The starting design was a miniprotein of 86 residues that laid three β-strands across a mostly helical face of its target, a bacterial polyketide cyclase. All structures and binding effects described here were inferred by computation, and none was observed experimentally.

Target sequence: MNDIISANKAIVRDFLETAINQGNFDGAAIHFGPRYVQHNPMIGDGVEGIRKHLSELRRQFPELKAEVKRIAADGDLVVAHVHARRSPADPGLAIVDIFRLEDGKLVEHWEVRQSVPDAAVHGNGMF

Starting binder sequence: GKKKVDLKIVLRFYKDDDGDFIVILGVVINGKLKLYIALPLKEKKYIKKFEELVEKLREAHKNGASEEELEKIIEELKKVYEEAKK

Computed backbone of the complex, before any changes:
């Protein structure tokens, strides 16, 4: 149990780092399962859907960075809380990525997003 | 084959919540994934074992090794994986 959970979290960290921060989709693609089901309505289904989406984002925002703030797993799901910034000056987005894994491979993805505001009603930051 | 194979290797180490290292290793030859490892390592000696065999794989490829020759080194990597998994 704990070994599988630890491996699954590392797979998600490696996927996000490789695909987004390094702009190396082919290197990240080792992590995909035989199918990849997408639930973000703005991203095409399958591996080619996420490939196209990330390629377009990288072209538009070559300094795009995804910083994993925390990561948790339960069963076959991994949940990553991510601060995404299009450039160093961008306040960015808080993204929660949810992945389902089968046999150490990414097979399904959901996502929710929230803009990082200029101000909050508290002093704790958004992360 | 007689022509130079396309070889891509991913080798990375991450720390888990307990401070143990996790190896991520992927080997792709001519577009096909030949080895895929994601494993928590209970002993640090396996870090060096994976690194040495991956370097052996890179050097063999640099020297024009065939897919069959590269696959022999991949079998060595699989043996380290099975040992580390225990």

The binder's first strand set Val10 against target Gly27 and Ile30, and Arg12 and Tyr14 against target Asp14. On the second, Ile22 met target Ser6 and Ala10, while Ile24 covered target Ala10, Ile11 and Asp14. The third carried Leu33 and Tyr36 by target Ile30, Ala38 by target Ile11, and Pro40 by target Asp3.

The first mutant, I24Y, was predicted to bind far worse than the start. Binder Ile24 had rested on a largely nonpolar patch of helix, and with tyrosine there the binder could not be placed reliably. The long aromatic side chain was probably too bulky for the space.

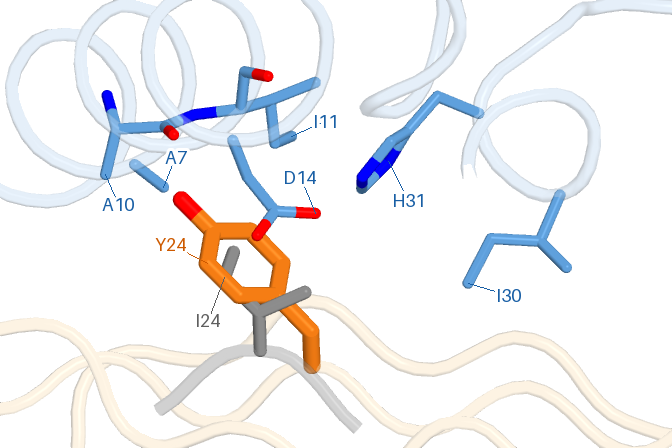
I24Y near target Ala10, Ile11 and Asp14, with the old side chain gray, the new one orange and target residues blue. The close-ups each come from a single predicted structure, whose polar contacts are dashed; only those that persist from model to model count as bonds in the text.

With D17E, predicted binding was essentially unchanged. Glutamate in this binder loop kept the salt bridge that aspartate had made with target Lys9, suggesting that either length of acid could reach. Binder Arg12 lost its hydrogen bond to target Gln22 at little apparent cost. The start remained the best design so far.

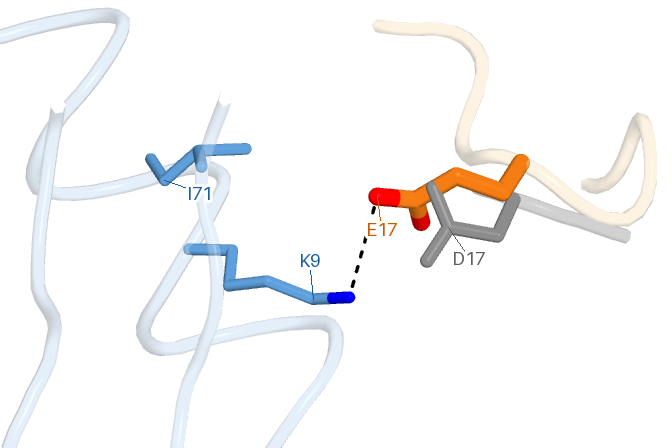
D17E with target Lys9 and Ile71.

D17Q+I24K was strongly disfavored by the calculation, and no dependable binding arrangement emerged. Glutamine removed the charge facing target Lys9, while lysine brought a charge to the nonpolar surface of target Ala10 and Ile11. Either could have contributed.

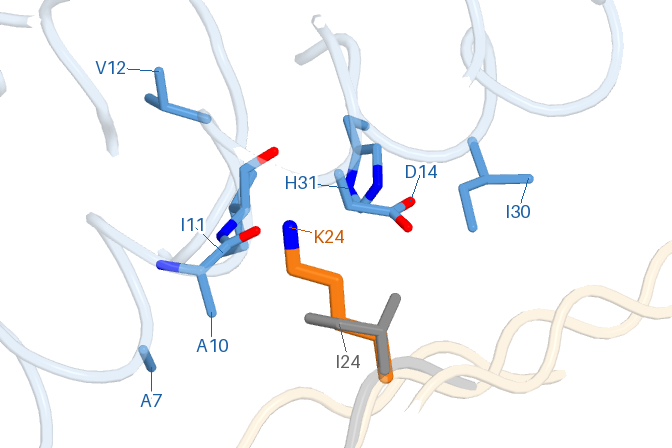
I24K laid onto the earlier design's pose, near target Ala10, Ile11 and Asp14.

Predicted affinity fell sharply with Y36F. Binder Tyr36 had lain against target Ile30, His31 and Lys105, hydrogen bonding to His31 and the backbone of Gly104. Phenylalanine kept the packing and also touched target Ile11, but made no hydrogen bonds. Since the rings differ only by a hydroxyl, that polar group appeared to matter considerably.

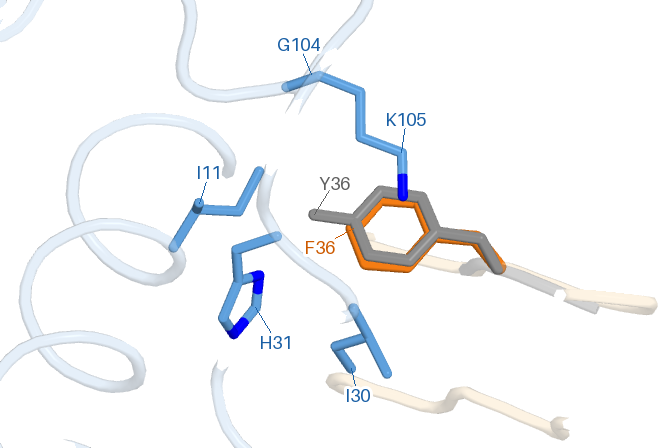
Y36F among target Ile30, His31, Gly104 and Lys105.

Y14T+P40Y had a large negative predicted effect. Binder Tyr14 had covered target Arg13 and Asp14 and hydrogen bonded to the latter, whereas the short threonine only grazed target Ala10. Tyrosine at binder position 40 touched target Asp3, as proline had. The contacts pointed toward the loss of Tyr14, though neither substitution was tested alone.

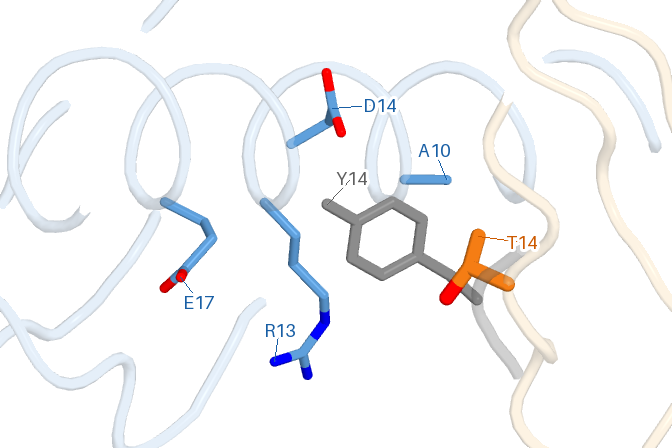
Y14T with target Ala10, Arg13 and Asp14.

K42I greatly reduced predicted binding. Lys42, in a binder loop, had only brushed target Asp3, and isoleucine made no lasting contact. So small a change in contacts did not explain the drop, although a positive charge near that acid may have helped at a distance.

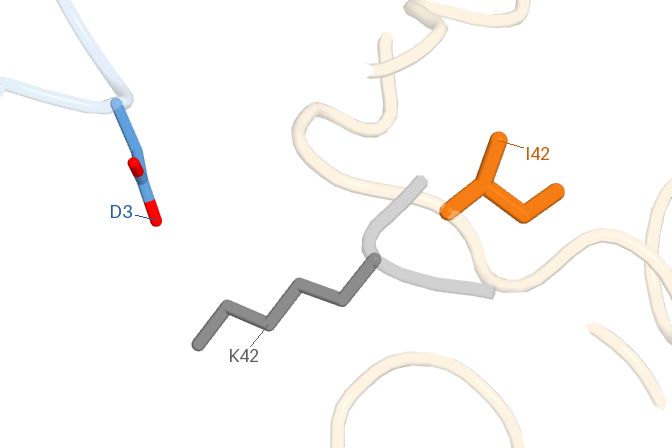
K42I beside target Asp3.

The mutant I24S+P40Y was also predicted to bind far worse, and its position on the target was uncertain. Small, polar serine would cover less of target Ala10 and Ile11 than isoleucine had, but the bulky tyrosine near target Asp3 could have shared the blame.

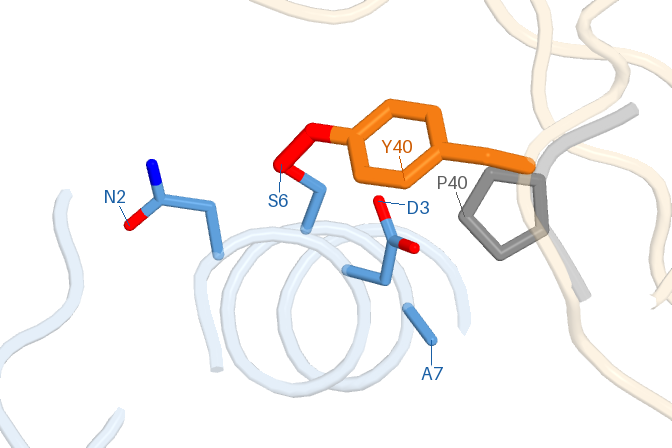
P40Y near target Asp3, Ser6 and Ala7.

For I24M+Y36W, predicted affinity dropped steeply, with no trustworthy model of the complex. Methionine kept binder position 24 hydrophobic but gave up isoleucine's branched shape, while tryptophan put a larger ring, lacking the hydroxyl, by target His31. Poor fit at either site was plausible.

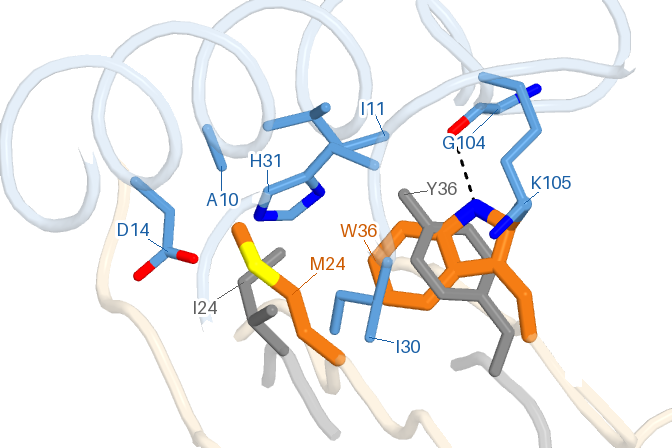
I24M and Y36W near target Ile11, Ile30 and His31.

R12N+Y36K reduced predicted binding. Binder Arg12 had formed a salt bridge with target Asp14 and a hydrogen bond with target Gln22; asparagine offered only a neutral hydrogen bond to Asp14. Binder Lys36 preserved tyrosine's packing and the bond to the target Gly104 backbone, but lost the one to His31. The decline was milder than with Y36F, perhaps because position 36 retained some hydrogen bonding.

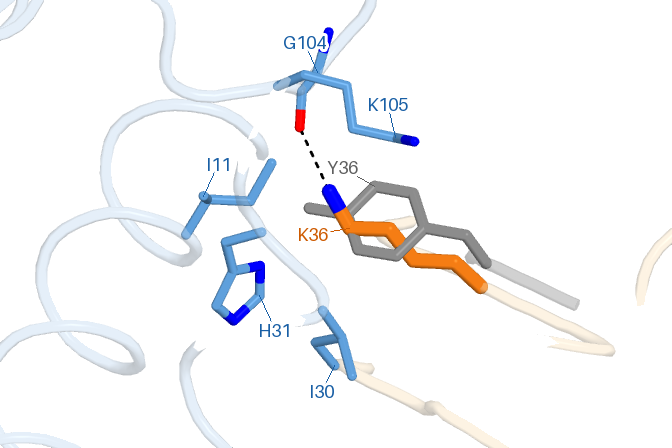
Y36K among target Ile30, His31, Gly104 and Lys105.

The calculation heavily disfavored R12D. In place of arginine's salt bridge and its bond to target Gln22, the binder now held a carboxylate close to that of target Asp14. Repulsion between like charges was the likely cause. The starting design still stood as the best so far.

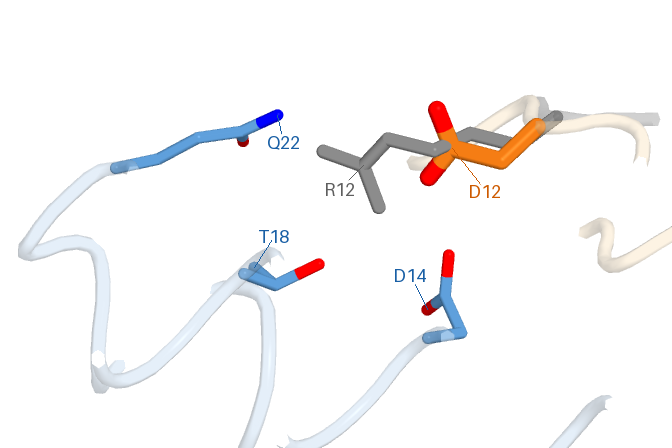
R12D with target Asp14, Thr18 and Gln22.

A38D+P40K was predicted to bind much worse and yielded no credible placement. On the binder's third strand, small Ala38 had sat against target Ile11, where a buried aspartate would probably be costly. Lysine might have complemented target Asp3, but its own effect could not be separated.

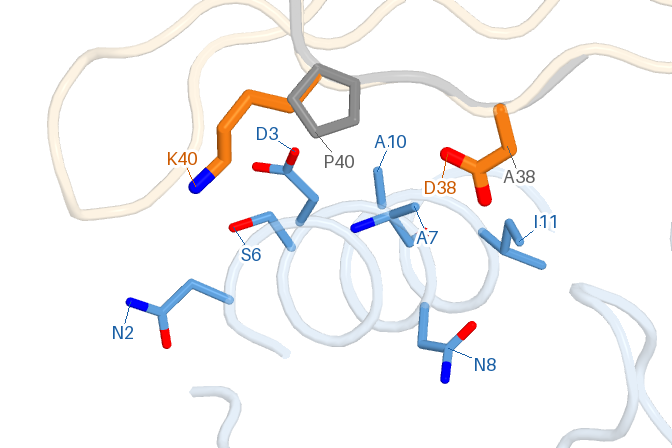
A38D and P40K laid onto the earlier design's pose, near target Asp3, Ala7 and Ile11.

K8L+K42R improved predicted binding and became the best design so far. Lys8, on the binder's first strand, had made no lasting contact, whereas leucine leaned against target Asp26. Binder Arg42 turned lysine's glancing touch on target Asp3 into a salt bridge, and binder Asp16 came to rest against target Ser6. Added packing and charge pairing could both have helped. The pair was carried forward.

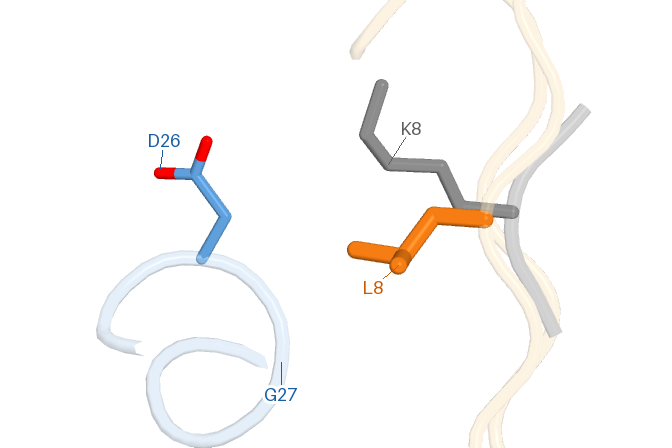
K8L beside target Asp26 and Gly27.

Against this new reference, the predicted effect of L33A+R42Q was negative. Alanine no longer reached target Ile30 as binder Leu33 had, and neutral glutamine gave up the salt bridge to target Asp3. Each substitution removed a contact, so the loss could not be assigned to one.

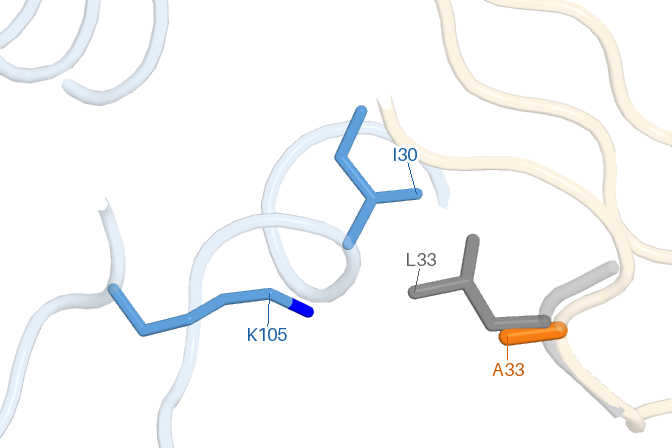
L33A near target Ile30 and Lys105.

Predicted affinity rose with I22V+P40V, which became the best design so far. Binder Val22 met target Ser6 and Ala10 just as isoleucine had, and Val40 took over proline's contact with target Asp3. Elsewhere, binder Leu8 gained contact with target Gly27, while Arg12 lost some packing against target Asp14. These shifts explained little. Valine suits β-strands better than proline does, so a more regular third strand was one possibility.

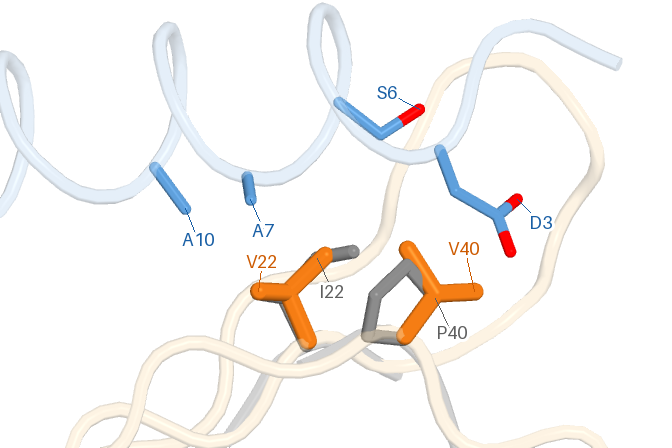
I22V and P40V with target Asp3, Ser6, Ala7 and Ala10.

R12F+I24R lowered predicted affinity greatly and left the binding mode unresolved. In the best design so far, binder Arg12 paired with target Asp14, lay against Glu17 and hydrogen bonded to Thr18; phenylalanine could supply none of that polar bonding. Arginine at binder position 24 meanwhile brought bulk and charge toward target Ala10 and Ile11, another likely mismatch.

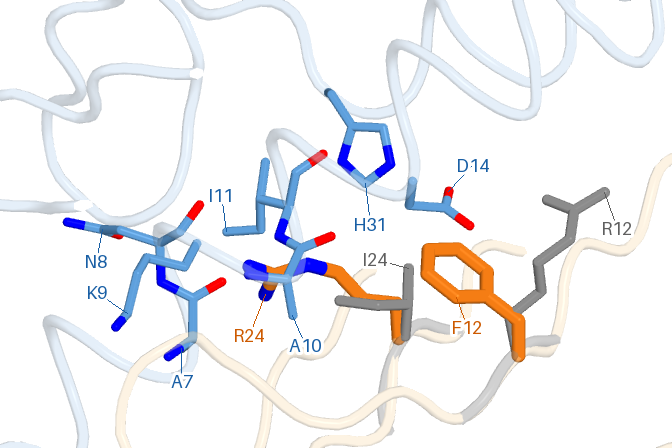
I24R and R12F laid onto the earlier design's pose, near target Ala10, Ile11 and Asp14.

V10H was favored by the calculation and was kept in the best design so far. Binder Val10 had touched target Gly27 and Ile30. Histidine still met Ile30, but also lay against target Thr18 and Asp14, hydrogen bonding to the latter. A polar ring seemed well suited to this border between nonpolar and acidic surface. Binder Ile24 gained contact with target His31, while Arg12 exchanged its bonds to target Asp14 and Thr18 for one to Gln22. The arginine's salt bridge thus appeared dispensable with His10 present.

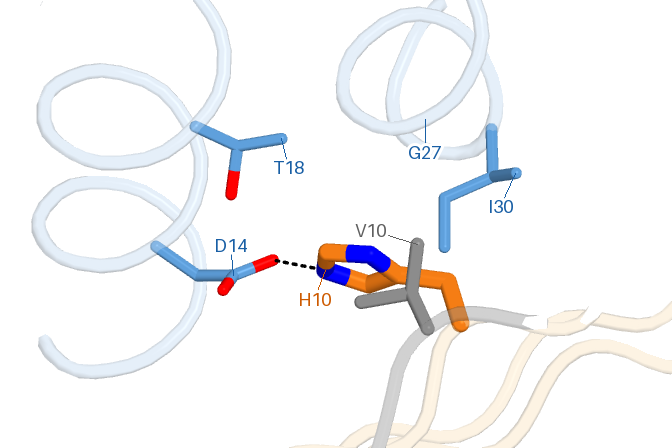
V10H among target Asp14, Thr18, Gly27 and Ile30.

Y36H left predicted binding about the same and was not carried forward. Histidine kept tyrosine's packing and the hydrogen bond to target His31, but lost the bond to the target Gly104 backbone. Binder Ile24 also slipped away from His31. Set beside Y36F, this suggested that the site needed a side chain able to hydrogen bond, though not necessarily tyrosine.

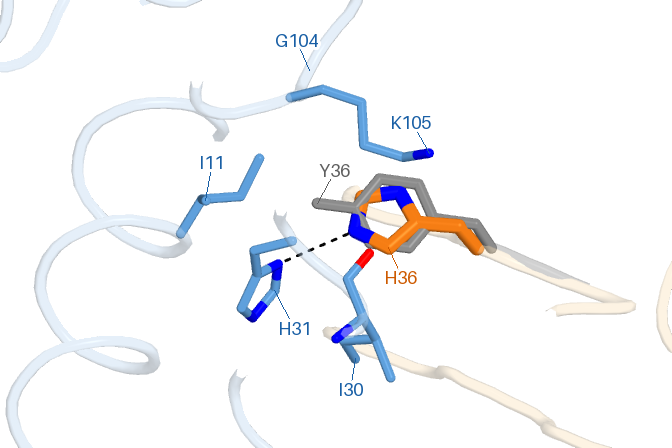
Y36H among target Ile30, His31, Gly104 and Lys105.

G26F+L33F was predicted to bind far worse. Gly26, on the binder's second strand, had scarcely reached target Ile30; phenylalanine pressed against Ile30 and His31, and binder Phe33 kept leucine's contact with Ile30. Binder Arg12 regained its bonds to target Asp14 and Thr18, but Leu8 lost target Asp26 and Gly27, and His10 lost Ile30. The added bulk may have pried the first strand away.

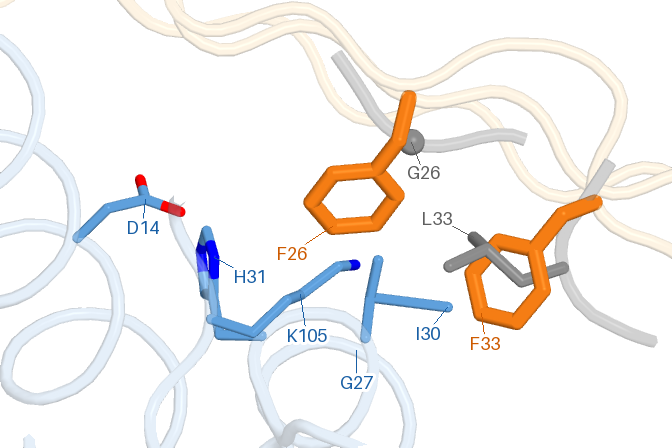
G26F and L33F around target Gly27, Ile30 and His31.

The best design overall was therefore K8L+V10H+I22V+P40V+K42R. It was predicted to bind far better than the start, with a confidently modelled interface.

Final binder sequence: GKKKVDLLIHLRFYKDDDGDFVVILGVVINGKLKLYIALVLREKKYIKKFEELVEKLREAHKNGASEEELEKIIEELKKVYEEAKK

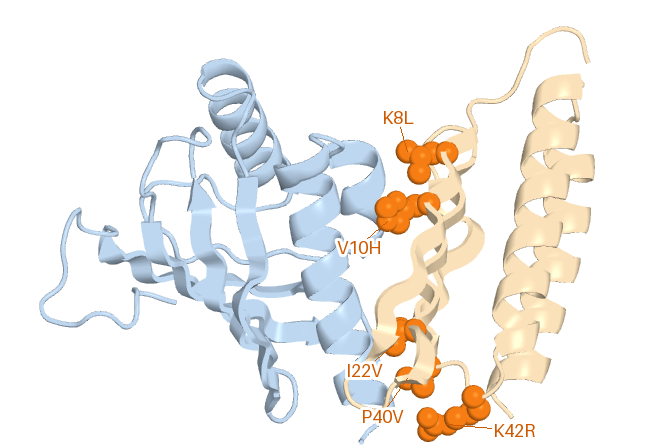
The final complex, with the target pale blue, the binder pale orange and side chains that differ from the start as orange spheres.

For this target, the predictions favored a compact nonpolar center: binder Ile24 over target Ala10 and Ile11, flanked by Val22 and small Ala38, with Leu33 against target Ile30. Around it they favored side chains that both pack and hydrogen bond, namely binder His10 and Tyr14 at target Asp14, and tyrosine or histidine at position 36 by target His31. At the edges, the preferred design had an acid at position 17 for target Lys9, Arg42 for target Asp3 and Arg12 reaching target Gln22, along with Leu8 and Val40, each of which arrived with another substitution.

The calculations argued against an acid at binder position 12, phenylalanine at 36, isoleucine at 42 and paired aromatic rings at 26 and 33. Every mutant that replaced Ile24 or put a charge at 38 was also strongly disfavored, although among those only I24Y was tested alone.